The target is a DUF6318 domain-containing protein from Arthrobacter.

Target sequence: MPVLPAKAKEFSKAGLEAFATYWYSTLGYAFETGDSAPMMAISDPACQTCAAMKKAVQNEHAGGKWIVGGRMVVQSVTGNIAPAPDGSYQTITMVRQENVKYYNADTSLSEDMGVTTSIADIVVTHYVNGHWIAKTVEHLQGSKGN

Starting binder sequence: NEEEYLILQAMVAYLLYLAKRGSFEEFYIFFEGWDASPEDIFKTLKIGLDQIEELYDKSEDPEDKEKLKNFIKQLKELIKEYEKKNQ

Predicted structure:
């Protein structure tokens, strides 16, 4: 069970960066266990990417199915404590997900995602009532197969 | 050095992301707060400019080309400022 670090509660560049790093640890936990509650607890209910990840993880752990791997590795994190024009705070990350294997309830391998590559993300946050909340998390490239 | 390279890659990706949106003001605000060496900043701007110009050349939508053209103009002005500081 991941626990929100004290640093990730601070209104500072380091706090923002710690929050973004923690968010990815909750995504990895959701993959491994099917428990997306820690991720959703620090994410805005309107975050569509967060909700999509919750649903995907829930579906792949349903009916005796499970996932092995999927731990998120945050390779770099660069936050800016100066707010963007819309009042949000942005953190740019380079992240990699460790190999993900999907298993059927009968223990057969459904899919092995194989070798993974690093991807650049943006984590958009708000600071409200003394804590950070993820508003959106997006891939900076935004498209497949170019 | 590996971490520095990954940060560079991420910042170039961010610059392209904002160029596609025509959002130079958002980049400029983030860039002012980016705690990096003048050398790393300059390198990011130059690599980003090259990639954005390539995207401009490939773009067929006139509205997209106009956004990219305006972004490129502002980015070139910013690079000129950094060239002066590095002399």
């Amino acid at each position: 069970m991941p626990v929100l670090p004290a640093k990730a509660k601070e209104f500072s560049k380091a706090g923002l960066e710690a929050f973004a790093t923690y968010w990815y640890s909750t995504l990895g936990y959701a993959f491994e266990t099917g428990d997306s509650a820690p991720m959703m607890a620090i994410s805005d209910p309107a975050c569509q990417t967060c909700a999509a990840m919750k649903k995907a993880v829930q579906n792949e752990h349903a009916g005796g199915k499970w996932i092995v791997g999927g731990r998120m590795v945050v390779q770099s994190v660069t936050g800016n404590i100066a707010p963007a024009p819309d009042g949000s705070y942005q953190t740019i990350t380079m992240v990699r997900q460790e190999n993900v294997k999907y298993y059927n309830a009968d223990t057969s391998l459904s899919e092995d995602m194989g070798v993974t590559t690093s991807i650049a993300d943006i984590v958009v946050t708000h600071y409200v009532n003394g804590h950070w909340i993820a508003k959106t998390v997006e891939h900076l490239q935004g498209s497949k197969g170019n | 050095n590996e971490e520095e390279y990954l940060i560079l890659q991420a910042m170039v990706a961010y610059l392209l992301y904002l160029a596609k949106r025509g959002s130079f003001e958002e980049f400029y605000i983030f860039f002012e707060g980016w705690d990096a060496s003048p050398e790393d900043i300059f390198k990011t701007l130059k690599i980003g400019l090259d990639q954005i110009e390539e995207l401009y050349d490939k773009s067929e939508d006139p509205e997209d080309k106009e956004k990219l053209k305006n972004f490129i103009k502002q980015l070139k002005e910013l690079i000129k400022e950094y060239e002066k500081k590095n002399q």

All structures and binding outcomes described here come from computational prediction, not from measurement.

## Step 1: p.Leu18Met

The first swap, p.Leu18Met, lies in helix 1 of the binder, where Leu18 makes no lasting contact with the target. Predicted binding is improved, and this variant becomes the working design.

Met18 only brushes target Gln90, but two nearby binder residues gain contacts: Ala13 with target Gln141, and Tyr14 with Gln90, to which it was already hydrogen bonded. The unbranched, flexible methionine may let helix 1 settle more closely against the target.

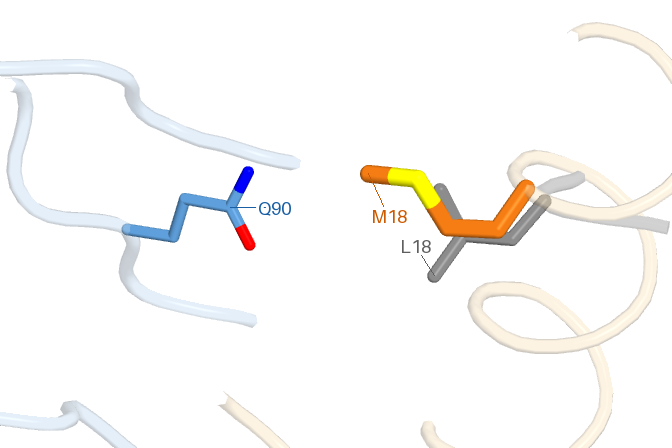
Close-up of p.Leu18Met near target Gln90, with the old side chain in gray, the new one in orange and target residues in blue. Throughout, dashed lines are the polar contacts of just the one model drawn; some don't hold up in repeat predictions, and the text doesn't count them.

## Step 2: p.Gln9Glu + p.Asp64Asn

In the binder, p.Gln9Glu alters a helix 1 residue that grazes target Met94, and p.Asp64Asn a helix 4 residue outside the interface. The pair leaves predicted binding essentially unchanged and is not kept.

Glu9 rests more fully against Met94, while Asn64 still makes no contact. Methionine offers no partner for a carboxylate, which may be why the closer contact brings no evident gain.

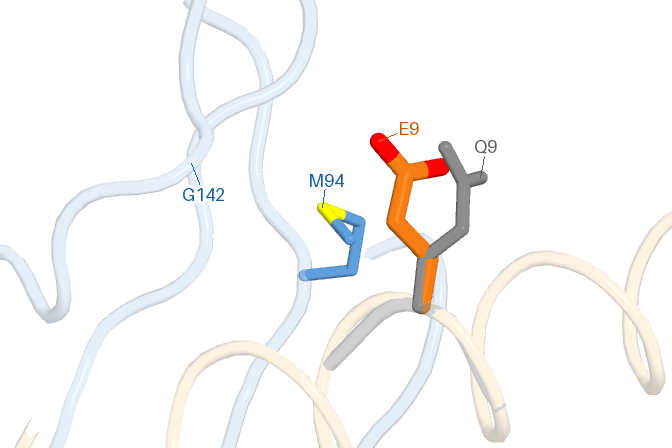
Close-up of p.Gln9Glu with target Met94 and Gly142.

## Step 3: p.Ala13Ile + p.Lys20Tyr

Both swaps of p.Ala13Ile + p.Lys20Tyr fall in binder helix 1. Ala13 sits against target Leu140 and Gln141, and Lys20 lightly touches target Gly142 and Gly145. Together they are predicted to destabilize the complex severely, so the working design stays.

The variant cannot be placed on the target with confidence, leaving no new contacts to interpret. A branched isoleucine may not fit where alanine's methyl group meets the target, but the bulky ring at position 20 could also be responsible.

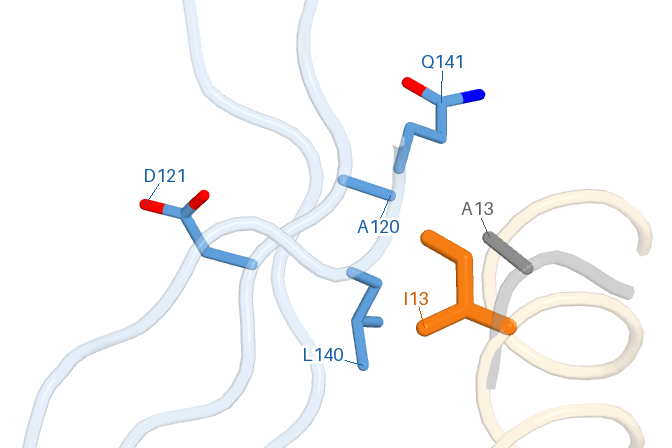
Close-up of p.Ala13Ile, with the variant laid onto the earlier design's pose, showing target Ala120, Asp121, Leu140 and Gln141.

## Step 4: p.Arg21Lys

Binder Arg21, in helix 1, has no persistent partner on the target. With p.Arg21Lys, predicted binding is about the same, and the swap is set aside.

Lys21 finds no partner either. Exchanging one long, positive side chain for another probably matters little where neither engages the target.

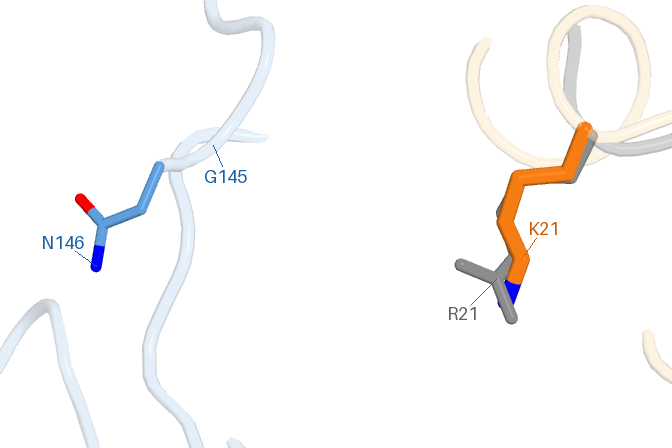
Close-up of p.Arg21Lys with target Gly145 and Asn146.

## Step 5: p.Leu6Phe + p.Tyr17Asn

This step applies p.Leu6Phe + p.Tyr17Asn to binder helix 1. Leu6 lies against target Gln75 and Met94, while Tyr17 covers target Ile122 and Leu140 and hydrogen bonds to Glu138. Predicted binding is sharply reduced, and neither swap is carried forward.

No reliable binding arrangement emerges. Asparagine is probably too short and polar to cover two hydrophobic residues and still reach Glu138, making the loss of Tyr17 a plausible cause. The pairing does not, however, separate its effect from that of Phe6.

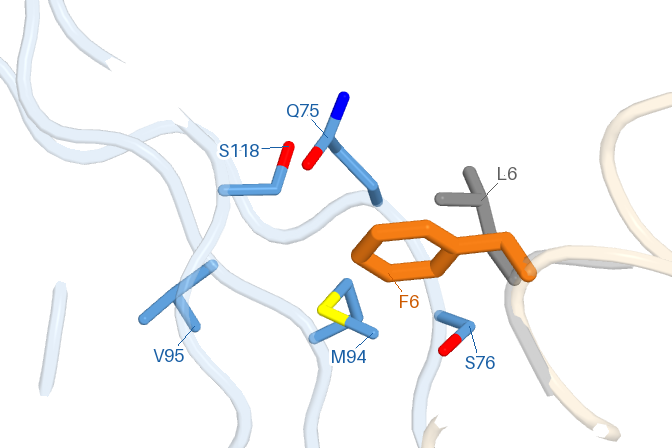
Close-up of p.Leu6Phe, with the variant laid onto the earlier design's pose, showing target Gln75, Ser76, Met94, Val95 and Ser118.

## Step 6: p.Phe30Val

The swap p.Phe30Val replaces a ring in binder helix 2 that spans target Thr78, Asn80, Gln90 and Ile92. This residue also forms a backbone hydrogen bond with Asn80. The change is predicted to destabilize the complex and is dropped.

Val30 reaches only Gln90. Binder Ile29 and Trp34 pick up contacts with target Ala82 and Thr78, respectively, but binder Met11 loses Ile92, and Tyr14 loses its packing against Gln90 and Ile122. Valine is hydrophobic but apparently too small to cover this strand surface, and the disturbance extends to helix 1.

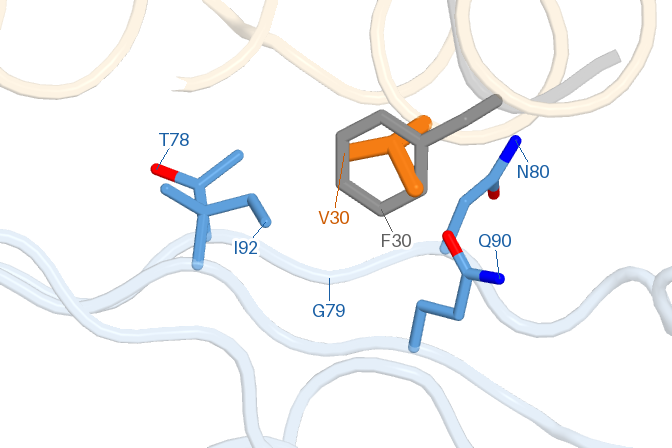
Close-up of p.Phe30Val with target Thr78, Gly79, Asn80, Gln90 and Ile92.

## Step 7: p.Gly33Lys

In binder helix 2, p.Gly33Lys adds a side chain at a position that just grazes target Asn80. A large reduction in predicted binding follows, and Gly33 is retained.

Lys33 contacts target Asn80 and Ala82, but the binder shifts and its Ile29 loses a backbone hydrogen bond with Asn80. Glycine probably allows a close approach that a long side chain obstructs, so the added contacts come at the expense of the overall fit.

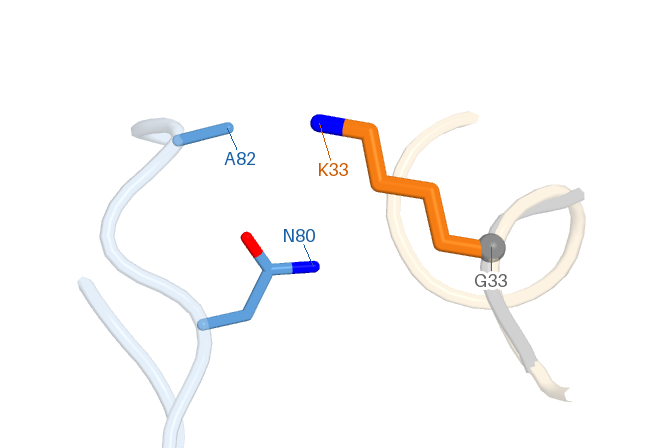
Close-up of p.Gly33Lys, with the old binder laid onto the new pose, showing target Asn80 and Ala82.

## Step 8: p.Glu26Asp + p.Gln51Glu

Of the binder residues changed by p.Glu26Asp + p.Gln51Glu, Glu26 in helix 2 rests on target Pro85 and hydrogen bonds to Gln90, whereas Gln51 in helix 3 lies outside the interface. Predicted binding is reduced, and the pair is discarded.

Asp26 keeps only a faint contact with Pro85 and loses the hydrogen bond, while Glu51 remains unengaged. The likelier cause is therefore position 26, where aspartate preserves the charge but is one methylene shorter.

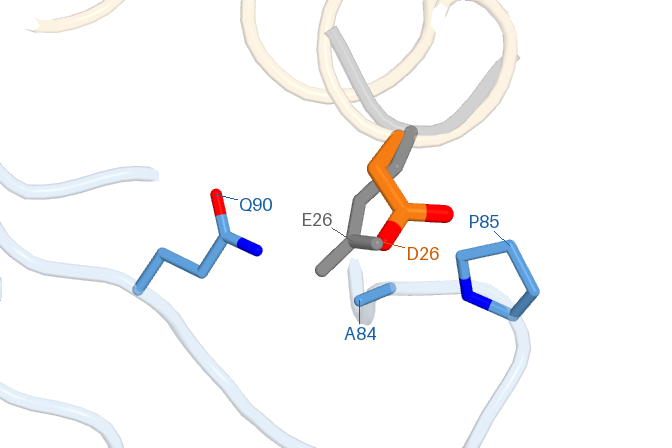
Close-up of p.Glu26Asp with target Ala84, Pro85 and Gln90.

## Step 9: p.Asp64Val

Here p.Asp64Val is made alone, at the binder helix 4 position that has no regular contact with the target. The swap has no appreciable effect on predicted binding and is not adopted.

Val64 likewise stays out of the interface, which probably explains why trading an acid for a hydrophobic side chain makes so little difference.

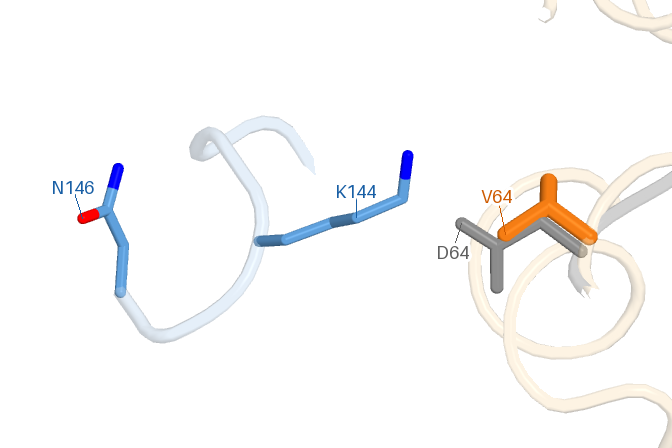
Close-up of p.Asp64Val with target Lys144 and Asn146.

## Step 10: p.Lys20Arg + p.Glu25Arg

The pair p.Lys20Arg + p.Glu25Arg places arginines in binder helices 1 and 2. Lys20 skims target Gly142 and Gly145, and Glu25 leans on target Pro85. The combination is predicted to destabilize the complex, leaving the working design as it was.

Arg20 forms a hydrogen bond to the backbone of target Leu140, while Arg25 makes only slight contact with Pro85. Looser packing or the charge reversal at position 25 may outweigh the new bond, although neither swap is isolated.

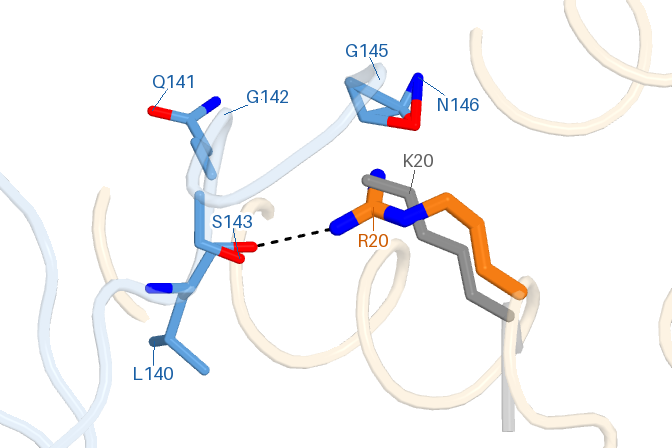
Close-up of p.Lys20Arg with target Leu140, Gln141, Gly142, Ser143, Gly145 and Asn146.

## Step 11: p.Lys20His + p.Glu26Ala

With p.Lys20His + p.Glu26Ala, the binder changes at Lys20, which grazes target Gly142 and Gly145, and at Glu26, which contacts target Pro85 and hydrogen bonds to Gln90. Predicted binding falls steeply, and both swaps are left behind.

The binder moves on the target, His20 holds no contact, and Ala26 only brushes Pro85. As in step 8, shortening residue 26 removes the bond to Gln90, suggesting that glutamate's reach matters. His20 may add to the loss.

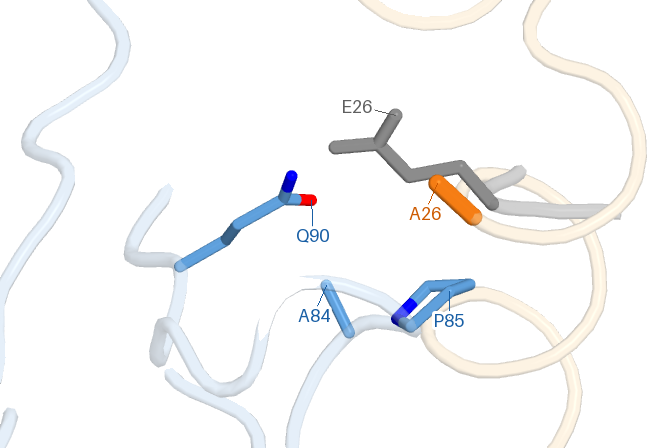
Close-up of p.Glu26Ala with target Ala84, Pro85 and Gln90.

## Step 12: p.Tyr14His + p.Lys67Thr

The swaps are p.Tyr14His + p.Lys67Thr. Binder Tyr14, in helix 1, hydrogen bonds to target Gln90 and nestles among Gln90, Ile92, Ile122 and Leu140, while binder Lys67 in helix 4 is not part of the interface. The pair is predicted to destabilize the complex strongly and is not retained.

The binder adopts a different orientation, in which His14 has no lasting contact and Thr67 meets target Met94. The smaller, more polar histidine probably cannot replace tyrosine as a central anchor, though a contribution from Thr67 cannot be excluded.

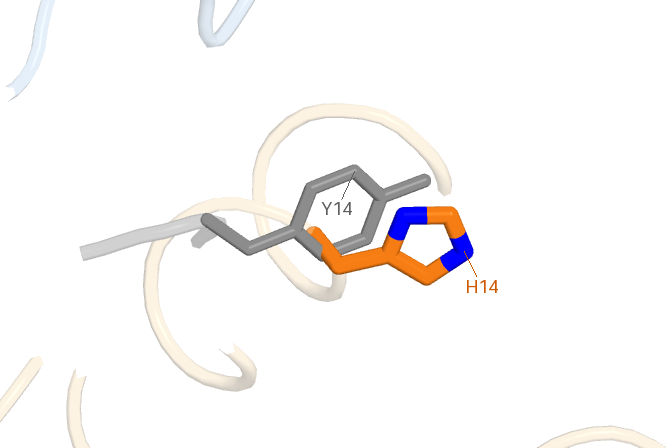
Close-up of p.Tyr14His, with the old binder laid onto the new pose and no target residue close enough to be drawn.

## Step 13: p.Leu6Tyr + p.Ile7Thr

Adjacent residues in binder helix 1 change in p.Leu6Tyr + p.Ile7Thr. Leu6 contacts target Gln75 and Met94, and Ile7 lightly touches target Ser76 and Thr78. These swaps are predicted to stabilize the complex, and both enter the working design.

Tyr6 preserves the packing against Gln75 and Met94 and adds a hydrogen bond to Gln75. Thr7 keeps the same light contacts as isoleucine, and binder Glu25 loses its packing against target Pro85. The new bond is a plausible source of the gain, but Thr7 may share the credit. That a ring fits at position 6 also points toward p.Tyr17Asn as the main problem in step 5.

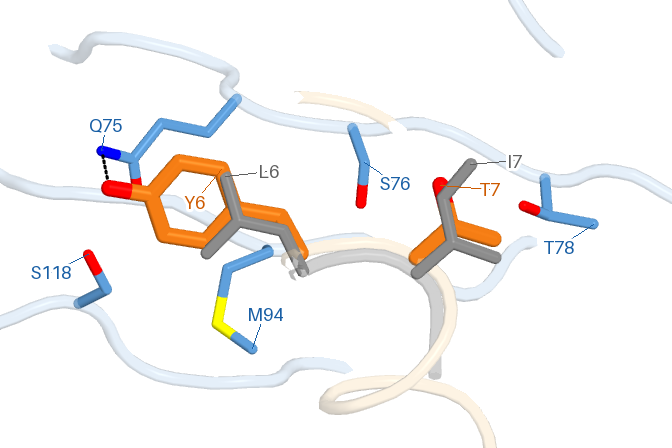
Close-up of p.Leu6Tyr + p.Ile7Thr with target Gln75, Ser76, Thr78, Met94 and Ser118.

## Step 14: p.Tyr28Glu + p.Asp64Val

Neither binder residue in p.Tyr28Glu + p.Asp64Val, in helices 2 and 4 respectively, maintains contact with the target. Predicted binding is comparable to that of the working design, which is kept.

Both new side chains remain outside the interface, consistent with the neutral result. Binder Met11 gains a contact with target Thr78, without evident benefit.

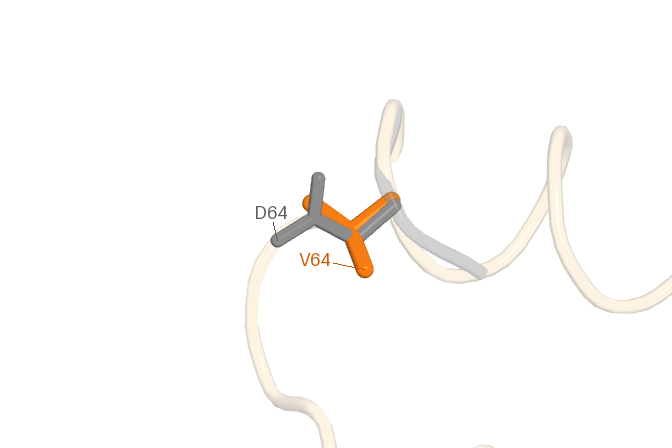
Close-up of p.Asp64Val, with no target residue close enough to be drawn.

## Step 15: p.Phe30His

In the working design, binder Phe30 covers target Thr78, Gly79, Asn80, Gln90 and Ile92 and makes a backbone hydrogen bond with Asn80. Swapping it by p.Phe30His reduces predicted binding, so phenylalanine stays.

His30 keeps most of the packing and hydrogen bonds to the backbone of Gln90, but loses the Gly79 contact and the bond with Asn80. Taken with step 6, this suggests that the site prefers a side chain that is both large and nonpolar. A new hydrogen bond may not repay the cost of burying a polar ring.

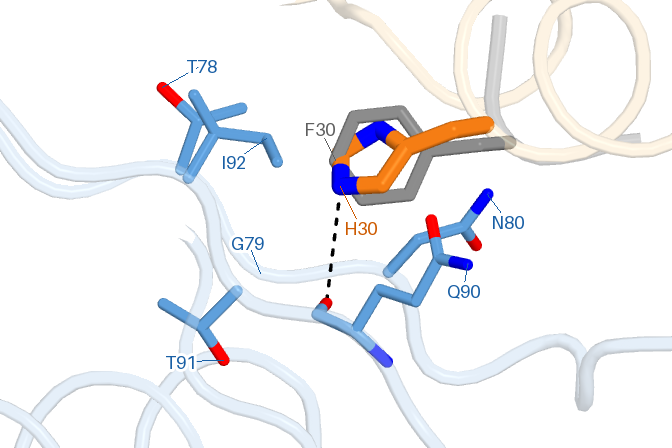
Close-up of p.Phe30His with target Thr78, Gly79, Asn80, Gln90, Thr91 and Ile92.

## Step 16: p.Tyr5Glu + p.Asp64Val

The pair p.Tyr5Glu + p.Asp64Val alters residues in binder helices 1 and 4 that make no sustained contact with the target. The complex is predicted to be about as stable as before, and the swaps are not taken up.

Glu5 and Val64 form no contacts either. Although Tyr5 neighbors the interface residue Tyr6, its ring appears dispensable for predicted binding.

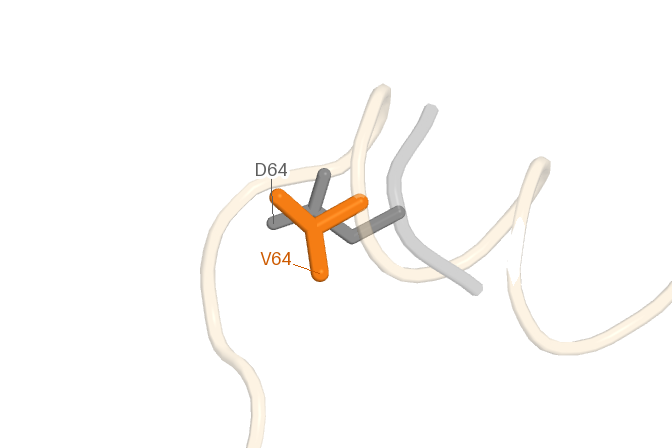
Close-up of p.Asp64Val, with no target residue near enough to appear.

## Final design and target preferences

The best design is the working design from step 13, carrying p.Leu6Tyr + p.Ile7Thr + p.Leu18Met. Its predicted binding is greatly improved over the start, and its interface is modelled with confidence.

Final binder sequence: NEEEYYTLQAMVAYLLYMAKRGSFEEFYIFFEGWDASPEDIFKTLKIGLDQIEELYDKSEDPEDKEKLKNFIKQLKELIKEYEKKNQ

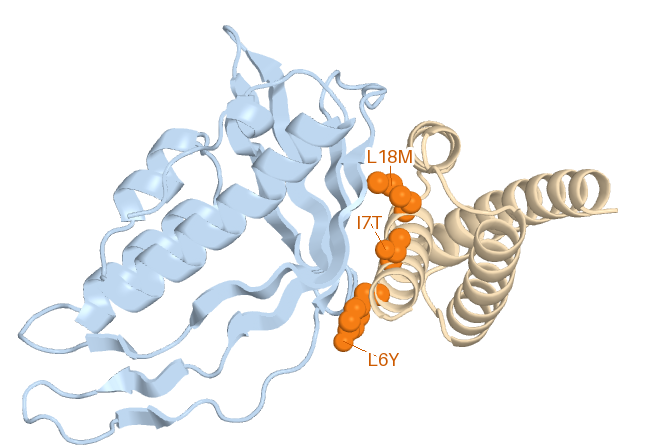
The whole final complex, with the target in pale blue, the binder in pale orange and side chains that differ from the start as orange spheres.

The predictions favor a binder that lays aromatic side chains across the target's strands and pairs them with polar partners. In binder helix 1, Tyr6 covers target Met94 and bonds to Gln75, Tyr14 covers Ile92, Ile122 and Leu140 and bonds to Gln90, and Tyr17 covers Ile122 and Leu140 and bonds to Glu138. Binder Ala10, Met11 and Ala13 fill in around these rings, and methionine is preferred to leucine at position 18. In helix 2, the predictions favor a large nonpolar ring at position 30, a glutamate at 26 long enough to reach target Gln90, and a glycine at 33 that leaves room for Ile29's backbone bond with target Asn80.

They disfavor a smaller or more polar residue at binder position 30 and a long side chain at 33. On the less certain evidence of paired swaps, they also argue against shortening Glu26, replacing Tyr14 or Tyr17 with smaller polar residues, enlarging Ala13 or exchanging Lys20. The swaps tried at binder positions 5, 9, 21, 28 and 64 leave predicted binding essentially unchanged.